Nanobody against the Sm-like protein LSm6 of Allomyces macrogynus: how the binding loops meet the target

The nanobody covered a patch of LSm6 built mostly from strands, where aromatic and aliphatic side chains lay beside backbone open to hydrogen bonding, with a few charged and polar residues among them. The target, U6 snRNA-associated Sm-like protein LSm6, belongs to a family of ring-forming RNA-binding proteins.

Target sequence: MSSTSAISAPAAPATAPRKSPAEFVTTTIGSHVVVKLHSGIEYHGRLTCLDGYMNIVLEDTHEVADGRVTNKYGDAFVRGNNVLYIAKSSP

Starting nanobody: QVQLVESGGGSVQAGGSLRLSCVASGDISSIYIMGWFRQAPGKEREGVAALITGNGRTYYADSVKGRFTVSLDNAKNTVYLQMNSLKPEDTALYYCAASSGIVLKILGPPGYDYWGQGTQVTVSA

Residues are numbered sequentially along each chain. The structures and effects described here are computed, not measured; they are likely, but nobody has verified them.

In the starting design, the third binding loop (CDR3) did most of the work. Its Leu104 and Ile106 paired backbone to backbone with target Phe77 and Asp75, and both side chains lay against Phe77. Val103 sat among target Tyr43, Tyr73 and Val78, Lys105 rested on Tyr73, and Ser100 and Ile102 bonded to Arg79. From CDR1, Tyr32 touched Phe77 and Arg79. From CDR2, Ile52 met Phe77, Asn55 bonded to Asp51, Arg57 covered Cys49 and Tyr59 covered Val57. Each mutant below was built on the best design so far, which changed only when a mutant was predicted to beat it.

The first mutant carried p.Tyr32Ile, p.Ile33Leu and p.Ile102Tyr: a predicted regression from the best design so far. Tyr32 had lain on target Phe77 and Arg79, Ile33 had only grazed Phe77, and Ile102 had joined Arg79 through backbone and covered Asn82. None of the three new side chains could be placed reliably. The swap at 32 gave up an aromatic ring and a hydroxyl, which may have mattered, though the three swaps cannot be separated.

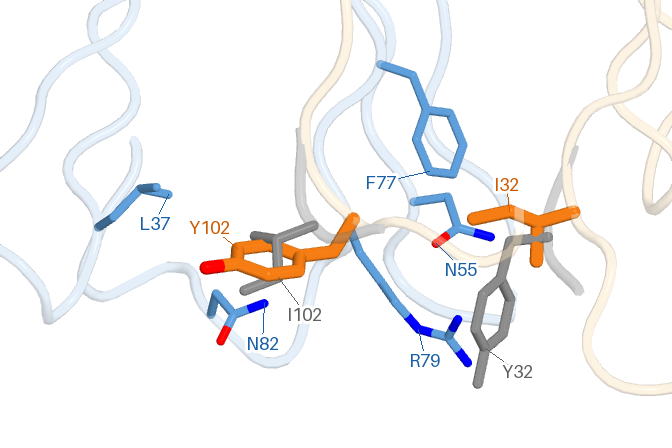
Close-up of p.Tyr32Ile and p.Ile102Tyr near target Phe77, Arg79 and Asn82, with old side chains gray, new ones orange and target residues blue. Only one of the repeated predictions is pictured each time, with dashes for its possible hydrogen bonds; the text goes by what most predictions agree on, which may be fewer bonds.

The next mutant combined p.Tyr59Asp in CDR2 with p.Ile102Phe in CDR3. Its association with the target was predicted to be strongly disfavored relative to the best design so far. Tyr59 had packed on target Val57, and Ile102 had covered Asn82 while pairing with Arg79. No trustworthy placement emerged for either replacement. Asp59 put a negative charge where a ring had met an aliphatic side chain, a plausible part of the loss.

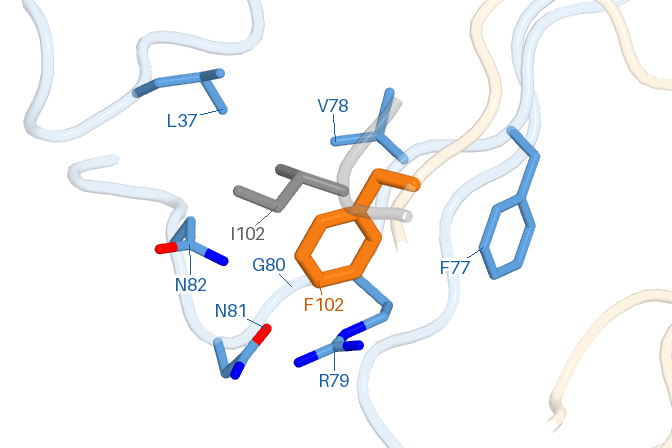
The p.Ile102Phe swap, laid onto the earlier design's pose, near target Phe77, Arg79 and Asn82.

Then came p.Val103Pro with p.Lys105Gly, two neighbors in CDR3. Probably, the pair left the binder holding the target far less tightly. Val103 had filled the space among target Tyr43, Tyr73 and Val78, and Lys105 had lain along Tyr73. The new contacts could not be resolved. Glycine has no side chain to cover Tyr73, and proline is a stiff replacement for valine; either could have contributed.

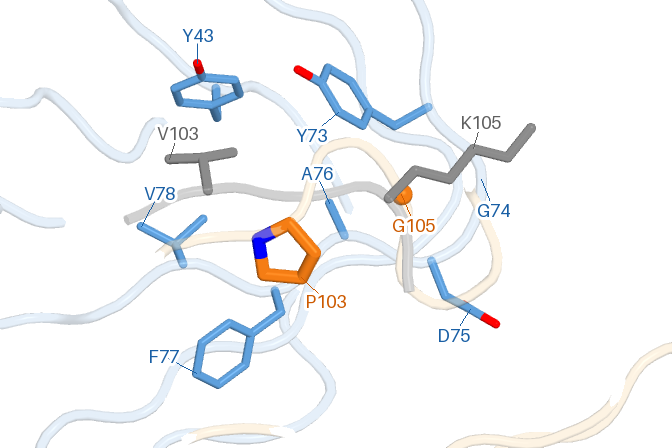
The p.Val103Pro and p.Lys105Gly swaps, laid onto the earlier design's pose, near target Tyr43, Tyr73 and Val78.

The mutant with p.Arg57Tyr, p.Leu104Tyr and p.Ile106Val bound the target much worse, probably. Arg57 had covered target Cys49, while Leu104 and Ile106 had held Phe77 with both side chain and backbone, Ile106 also reaching Val57, Asp75 and Ala76. All three replacements were left without a dependable position. Tyr104 was larger and more polar than the leucine it replaced, which may have suited Phe77 poorly, but the set does not isolate it.

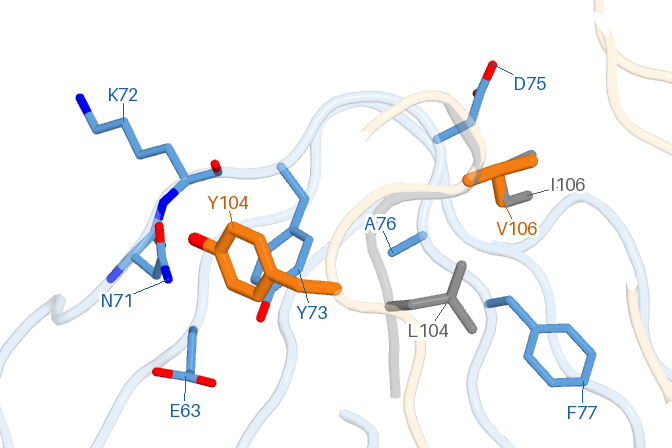
The p.Leu104Tyr and p.Ile106Val swaps, laid onto the earlier design's pose, near target Asp75, Ala76 and Phe77.

p.Arg57Tyr returned, this time with p.Ser100Tyr, binder against the target: a predicted regression from the best design so far. Arg57 had again started on target Cys49, and the backbone of Ser100 had bonded to Arg79. Neither tyrosine settled into a believable pose. The bulk of Tyr100, where a small serine had been, may have disturbed the loop beside Arg79.

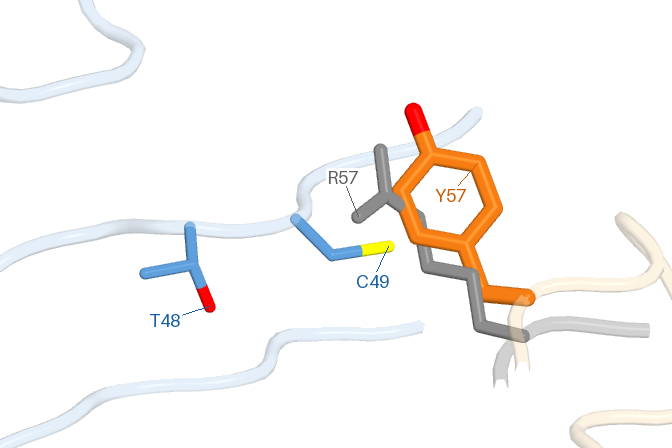
Close-up of p.Arg57Tyr near target Thr48 and Cys49.

The following mutant changed three CDR3 positions, p.Ser99Thr, p.Gly101Lys and p.Ile102Gly. Its association with the target was predicted to be favored over the best design so far, and all three swaps were carried forward. Thr99, like Ser99, made no lasting contact, and Lys101 only brushed target Phe77. Gly102 gave up the side chain on Asn82 but kept its backbone pairing with Arg79. The Ser100 bond to Arg79 disappeared, while Ile33 now packed on Phe77. These mixed contacts do not fully explain the gain.

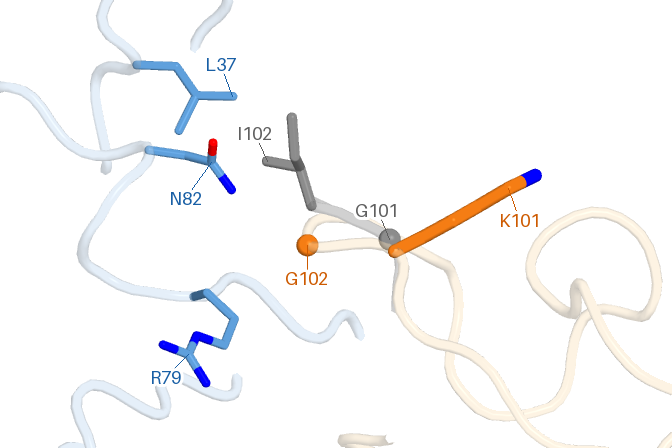
Close-up of p.Gly101Lys and p.Ile102Gly near target Leu37, Arg79 and Asn82.

On that design, p.Ile33Thr was paired with p.Leu104Ser. Probably, the two swaps left the binder holding the target far less tightly. Ile33 and Leu104 had both lain against target Phe77, and Leu104 had also paired with its backbone. The replacements had no clear resting place. Both were smaller and more polar, so a weaker hydrophobic grip on Phe77 is a reasonable inference.

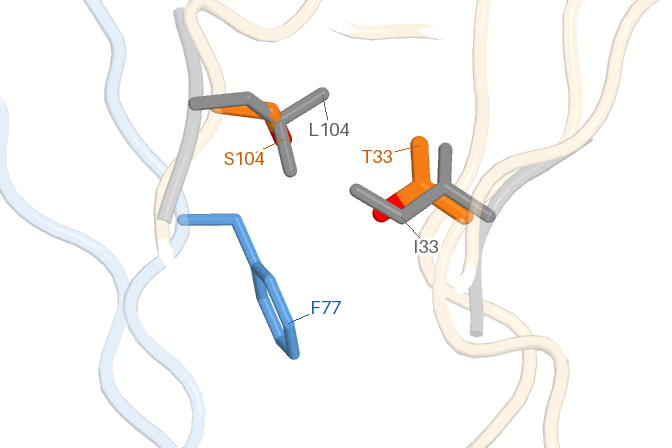
Close-up of p.Ile33Thr and p.Leu104Ser near target Phe77.

A mutant with p.Tyr32Phe and p.Gly102Phe bound the target much worse, probably. Tyr32 had rested on target Phe77 and Arg79, and Gly102 had paired with Arg79 through backbone alone. The poses of both phenylalanines remained uncertain. Phe32 differed from tyrosine only by a missing hydroxyl, whereas Phe102 put a large ring where there had been no side chain; crowding at 102 is the likelier suspect, though unproven.

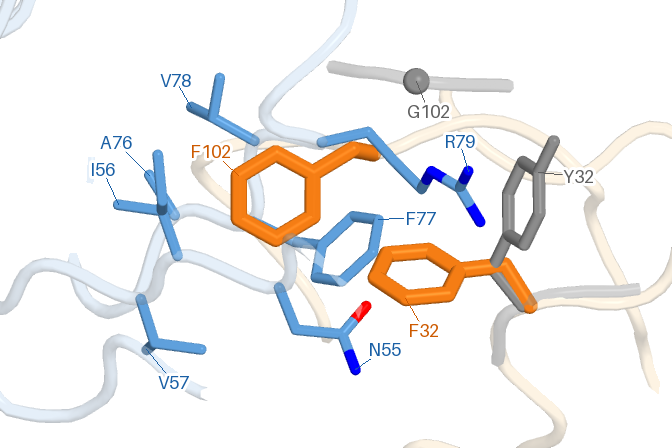
The p.Tyr32Phe and p.Gly102Phe swaps, laid onto the earlier design's pose, near target Phe77 and Arg79.

Next, p.Ile33Pro in CDR1 was joined by p.Gly54Arg in CDR2, binder against the target: a predicted improvement on the best design so far, and both swaps were kept. Pro33 stayed on target Phe77. Gly54 had only skimmed Tyr53 and Asn55 of the target, while Arg54 packed on Tyr53. The backbones of Tyr32, Thr99 and Ser100 all now bonded to Arg79. The longer side chain at 54 offers one reason for the gain, the added bonds another.

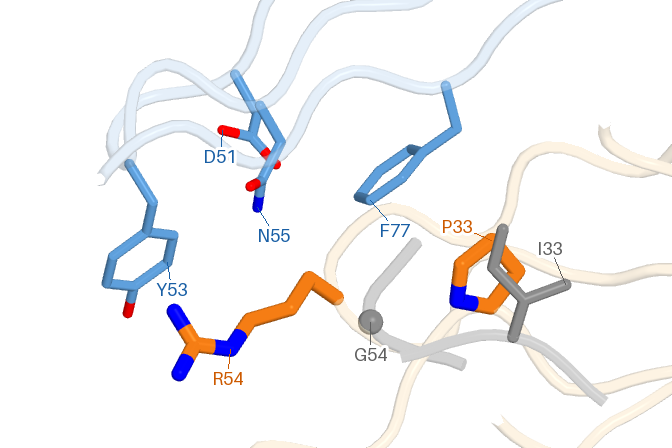
Close-up of p.Ile33Pro and p.Gly54Arg near target Asp51, Tyr53, Asn55 and Phe77.

With p.Asn55Arg and p.Lys105Leu, the association with the target was predicted to be strongly disfavored relative to the best design so far. The binder's Asn55 had lightly touched target Cys49 and Asp51; Arg55 held nothing steadily. Leu105 still covered Tyr73, as Lys105 had. Elsewhere, Tyr32 came off Phe77, Arg54 off Tyr53 and Val103 off Tyr73. The larger, charged residue at 55 may have disrupted its surroundings, but the swap at 105 clouds the reading.

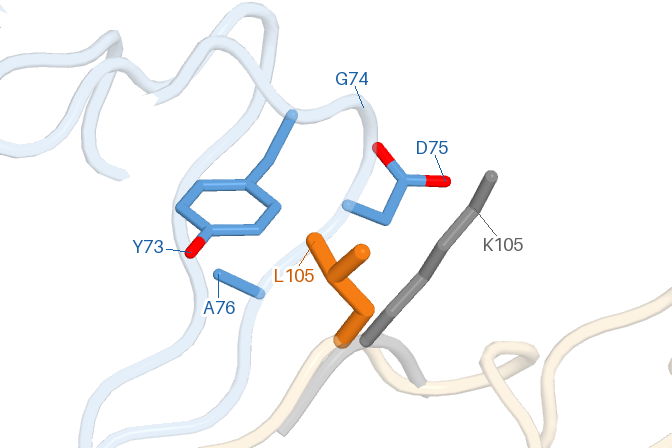
Close-up of p.Lys105Leu near target Tyr73, Asp75 and Ala76.

Another mutant brought together p.Arg54Tyr, p.Leu104Tyr and p.Ile106Lys. Probably, it held the target far less tightly. Arg54 had covered target Tyr53, Leu104 had gripped Phe77, and Ile106 had spanned Val57, Asp75, Ala76 and Phe77. The new side chains could not be located with any assurance. Lys106 placed a charge where an aliphatic residue had met largely nonpolar neighbors, a likely handicap among three changes.

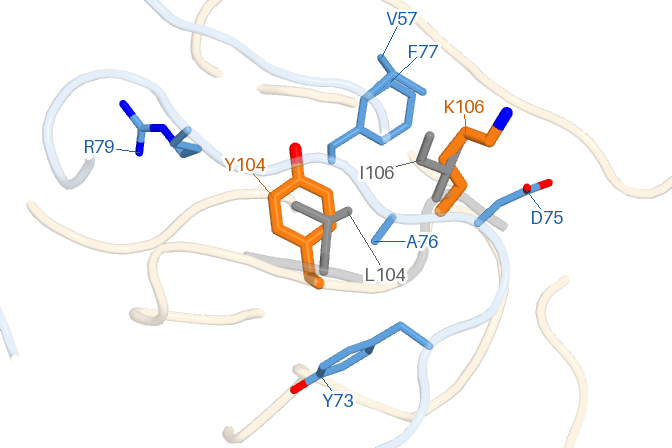
Close-up of p.Leu104Tyr and p.Ile106Lys near target Val57, Asp75, Ala76 and Phe77.

The mutant with p.Ile52Leu and p.Gly102Asn bound the target worse, probably. Ile52 had packed on target Phe77, but Leu52 made only slight contact with Val57 and Phe77. Asn102 kept the backbone pairing with Arg79 and added both packing and a hydrogen bond at Asn82, while Ser100 lost its bond to Arg79. The polar gain at Asn82 evidently did not make up for the rest.

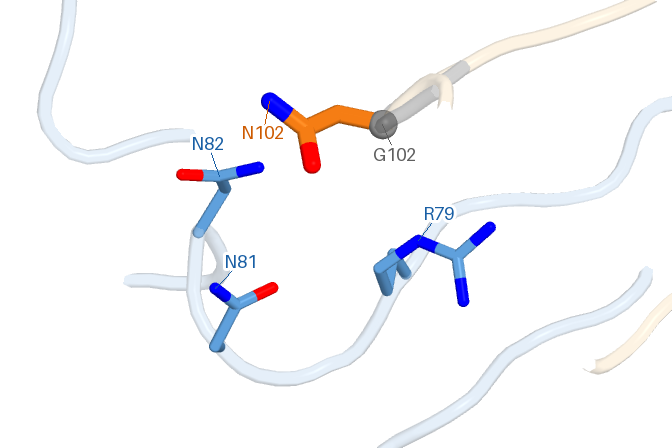
Close-up of p.Gly102Asn near target Arg79 and Asn82.

Then p.Pro33Ile restored the earlier isoleucine, alongside p.Lys105Gly, binder against the target: a large predicted regression from the best design so far. Ile33 packed on target Phe77 just as Pro33 had. Gly105 merely skimmed Tyr73, Asp75 and Ala76, where Lys105 had packed on Tyr73. The backbone bonds from Tyr32, Thr99 and Ser100 to Arg79 were gone, and a side-chain bond from Tyr32 to Arg79 appeared instead. Losing the lysine side chain probably contributed.

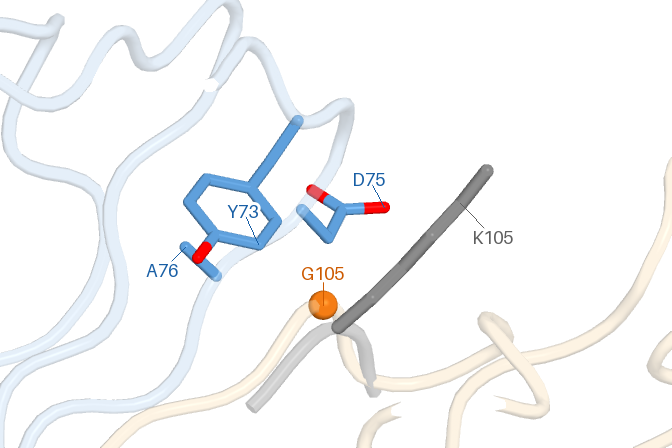
Close-up of p.Lys105Gly near target Tyr73, Asp75 and Ala76.

For the binder carrying p.Pro33Arg, p.Leu104Ser and p.Lys105Leu, association with the target was predicted to be strongly disfavored relative to the best design so far. Pro33 and Leu104 had both lain on target Phe77, and Lys105 on Tyr73. The positions of all three replacements stayed doubtful. A charged Arg33 and a small, polar Ser104 were both poor matches for a phenylalanine, a likely but unseparated cause.

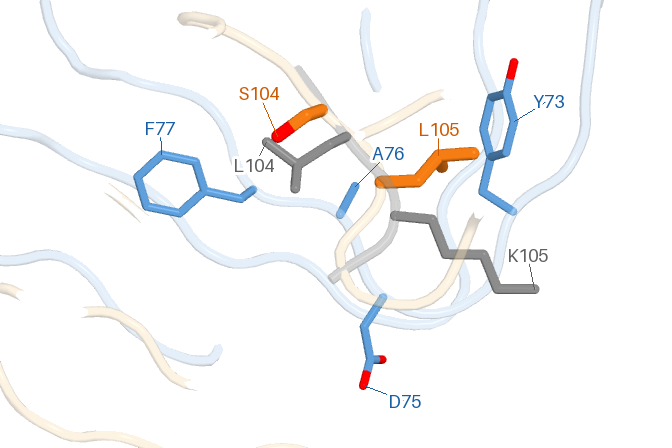
Close-up of p.Leu104Ser and p.Lys105Leu near target Tyr73, Asp75 and Phe77.

p.Arg54Gly, p.Val103Ile and p.Lys105Gly were then tested together. Probably, they left the binder holding the target far less tightly. Gly54 no longer held target Tyr53. Ile103 kept Tyr43 but lost Tyr73 and Val78, and Gly105 only grazed what Lys105 had covered. The backbone bond from Tyr32 to Arg79 also vanished. Two of the swaps removed side chains outright, which fits the thinner contact.

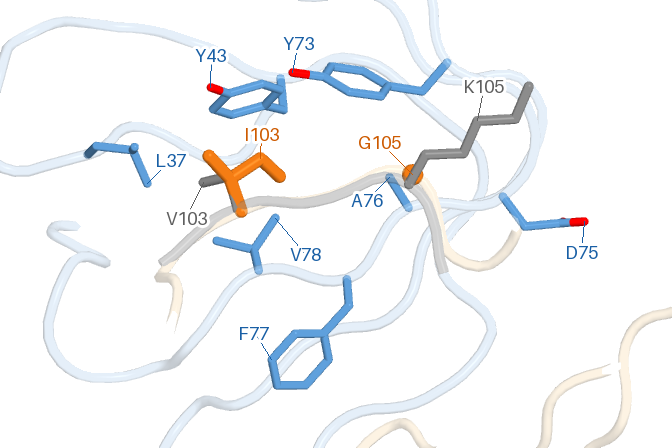
Close-up of p.Val103Ile and p.Lys105Gly near target Tyr43, Tyr73 and Val78.

A related mutant kept Arg54 and carried p.Thr99Ser, p.Val103Ile and p.Lys105Gly. It bound the target worse, probably. Ser99 preserved the backbone bond to target Arg79, and Ile103 stayed on Tyr43 and Val78 but left Tyr73. Gly105 again made only glancing contact, and Tyr32 again lost its backbone bond to Arg79. Reduced cover over Tyr73 is the simplest inference.

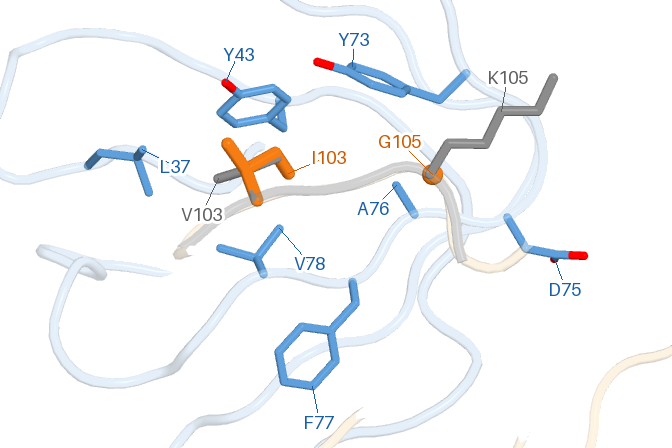
Close-up of p.Val103Ile and p.Lys105Gly, from the set with p.Thr99Ser, near target Tyr43, Tyr73 and Val78.

p.Arg57Ser came with p.Ile106Tyr, binder against the target: a large predicted regression from the best design so far. Arg57 had covered target Cys49, and Ile106 had packed on Val57, Asp75, Ala76 and Phe77 while pairing with Asp75. Neither new residue could be positioned convincingly. Ser57 was too short to replace the arginine's reach, and Tyr106 was bulkier than isoleucine; both may have counted.

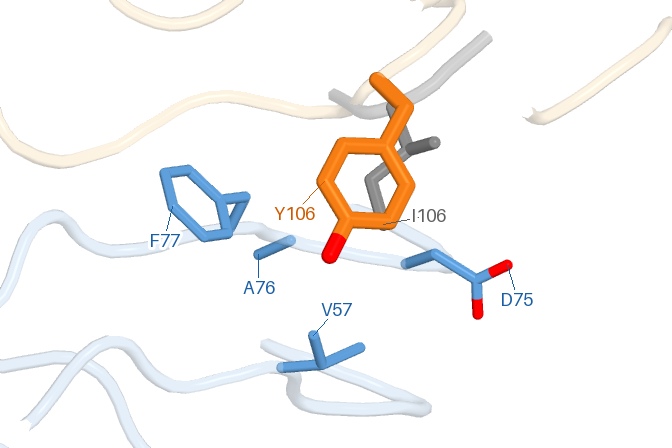
Close-up of p.Ile106Tyr near target Val57, Asp75, Ala76 and Phe77.

In the next mutant, p.Tyr32Ser was combined with p.Arg54Trp. Its association with the target was predicted to be favored over the best design so far, and both swaps were retained. Tyr32 had touched target Asn55 and Phe77; Ser32 kept only the backbone bond to Arg79. Trp54 left Tyr53 but packed on Asp51, Asn55 and Phe77. Ile52 gained Val57, the Lys105 side chain bonded to the backbone of Lys72, and Tyr59 moved off Val57. The broad aromatic surface of Trp54 probably made up for the lost tyrosine.

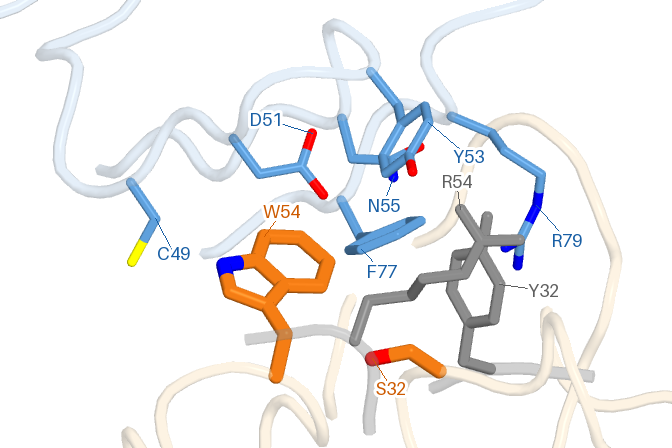
Close-up of p.Tyr32Ser and p.Arg54Trp near target Asp51, Asn55, Phe77 and Arg79.

This mutant was the overall best, predicted to bind far better than the starting nanobody. It differed from the start by p.Tyr32Ser, p.Ile33Pro, p.Gly54Trp, p.Ser99Thr, p.Gly101Lys and p.Ile102Gly.

Final nanobody: QVQLVESGGGSVQAGGSLRLSCVASGDISSISPMGWFRQAPGKEREGVAALITWNGRTYYADSVKGRFTVSLDNAKNTVYLQMNSLKPEDTALYYCAATSKGVLKILGPPGYDYWGQGTQVTVSA

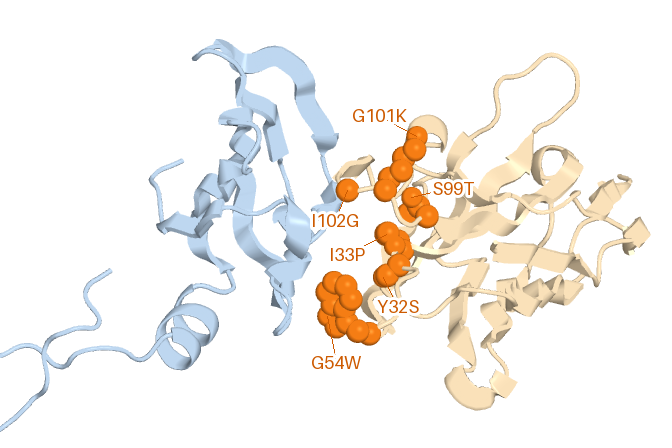
The whole final complex, with the target pale blue, the binder pale orange and the side chains that differ from the start shown as orange spheres.

What the predictions favored for this target was a hydrophobic grip on Phe77, framed by backbone bonds to Asp75, Phe77 and Arg79. Binder positions 104 and 106 carried much of it. Leucine at 104 and isoleucine at 106 were never improved on: tyrosine and serine at 104, and valine, lysine and tyrosine at 106, appeared only in mutants predicted to be much worse. Valine at 103 suited the pocket of Tyr43, Tyr73 and Val78 better than the sets with proline or isoleucine. Lysine at 105 was best left alone, since every set with glycine or leucine there lost ground. None of these swaps was tested singly, so each lesson is a leaning.

Near Arg79, the predictions favored a compact residue at 102. Glycine came with a gain, while the sets with tyrosine, phenylalanine or asparagine fell behind. At 33, proline did well, and threonine, arginine and leucine are better avoided. At 54, a large side chain that reaches the target paid off, first arginine and then tryptophan; tyrosine there failed only in company with two risky CDR3 swaps, so it remains open. With tryptophan at 54, serine at 32 was acceptable, although isoleucine and phenylalanine at 32 had appeared in losing sets. In CDR2, the safer course is to keep Ile52, Asn55, Arg57 and Tyr59, and to avoid a negative charge at 59 or added bulk and charge at 55.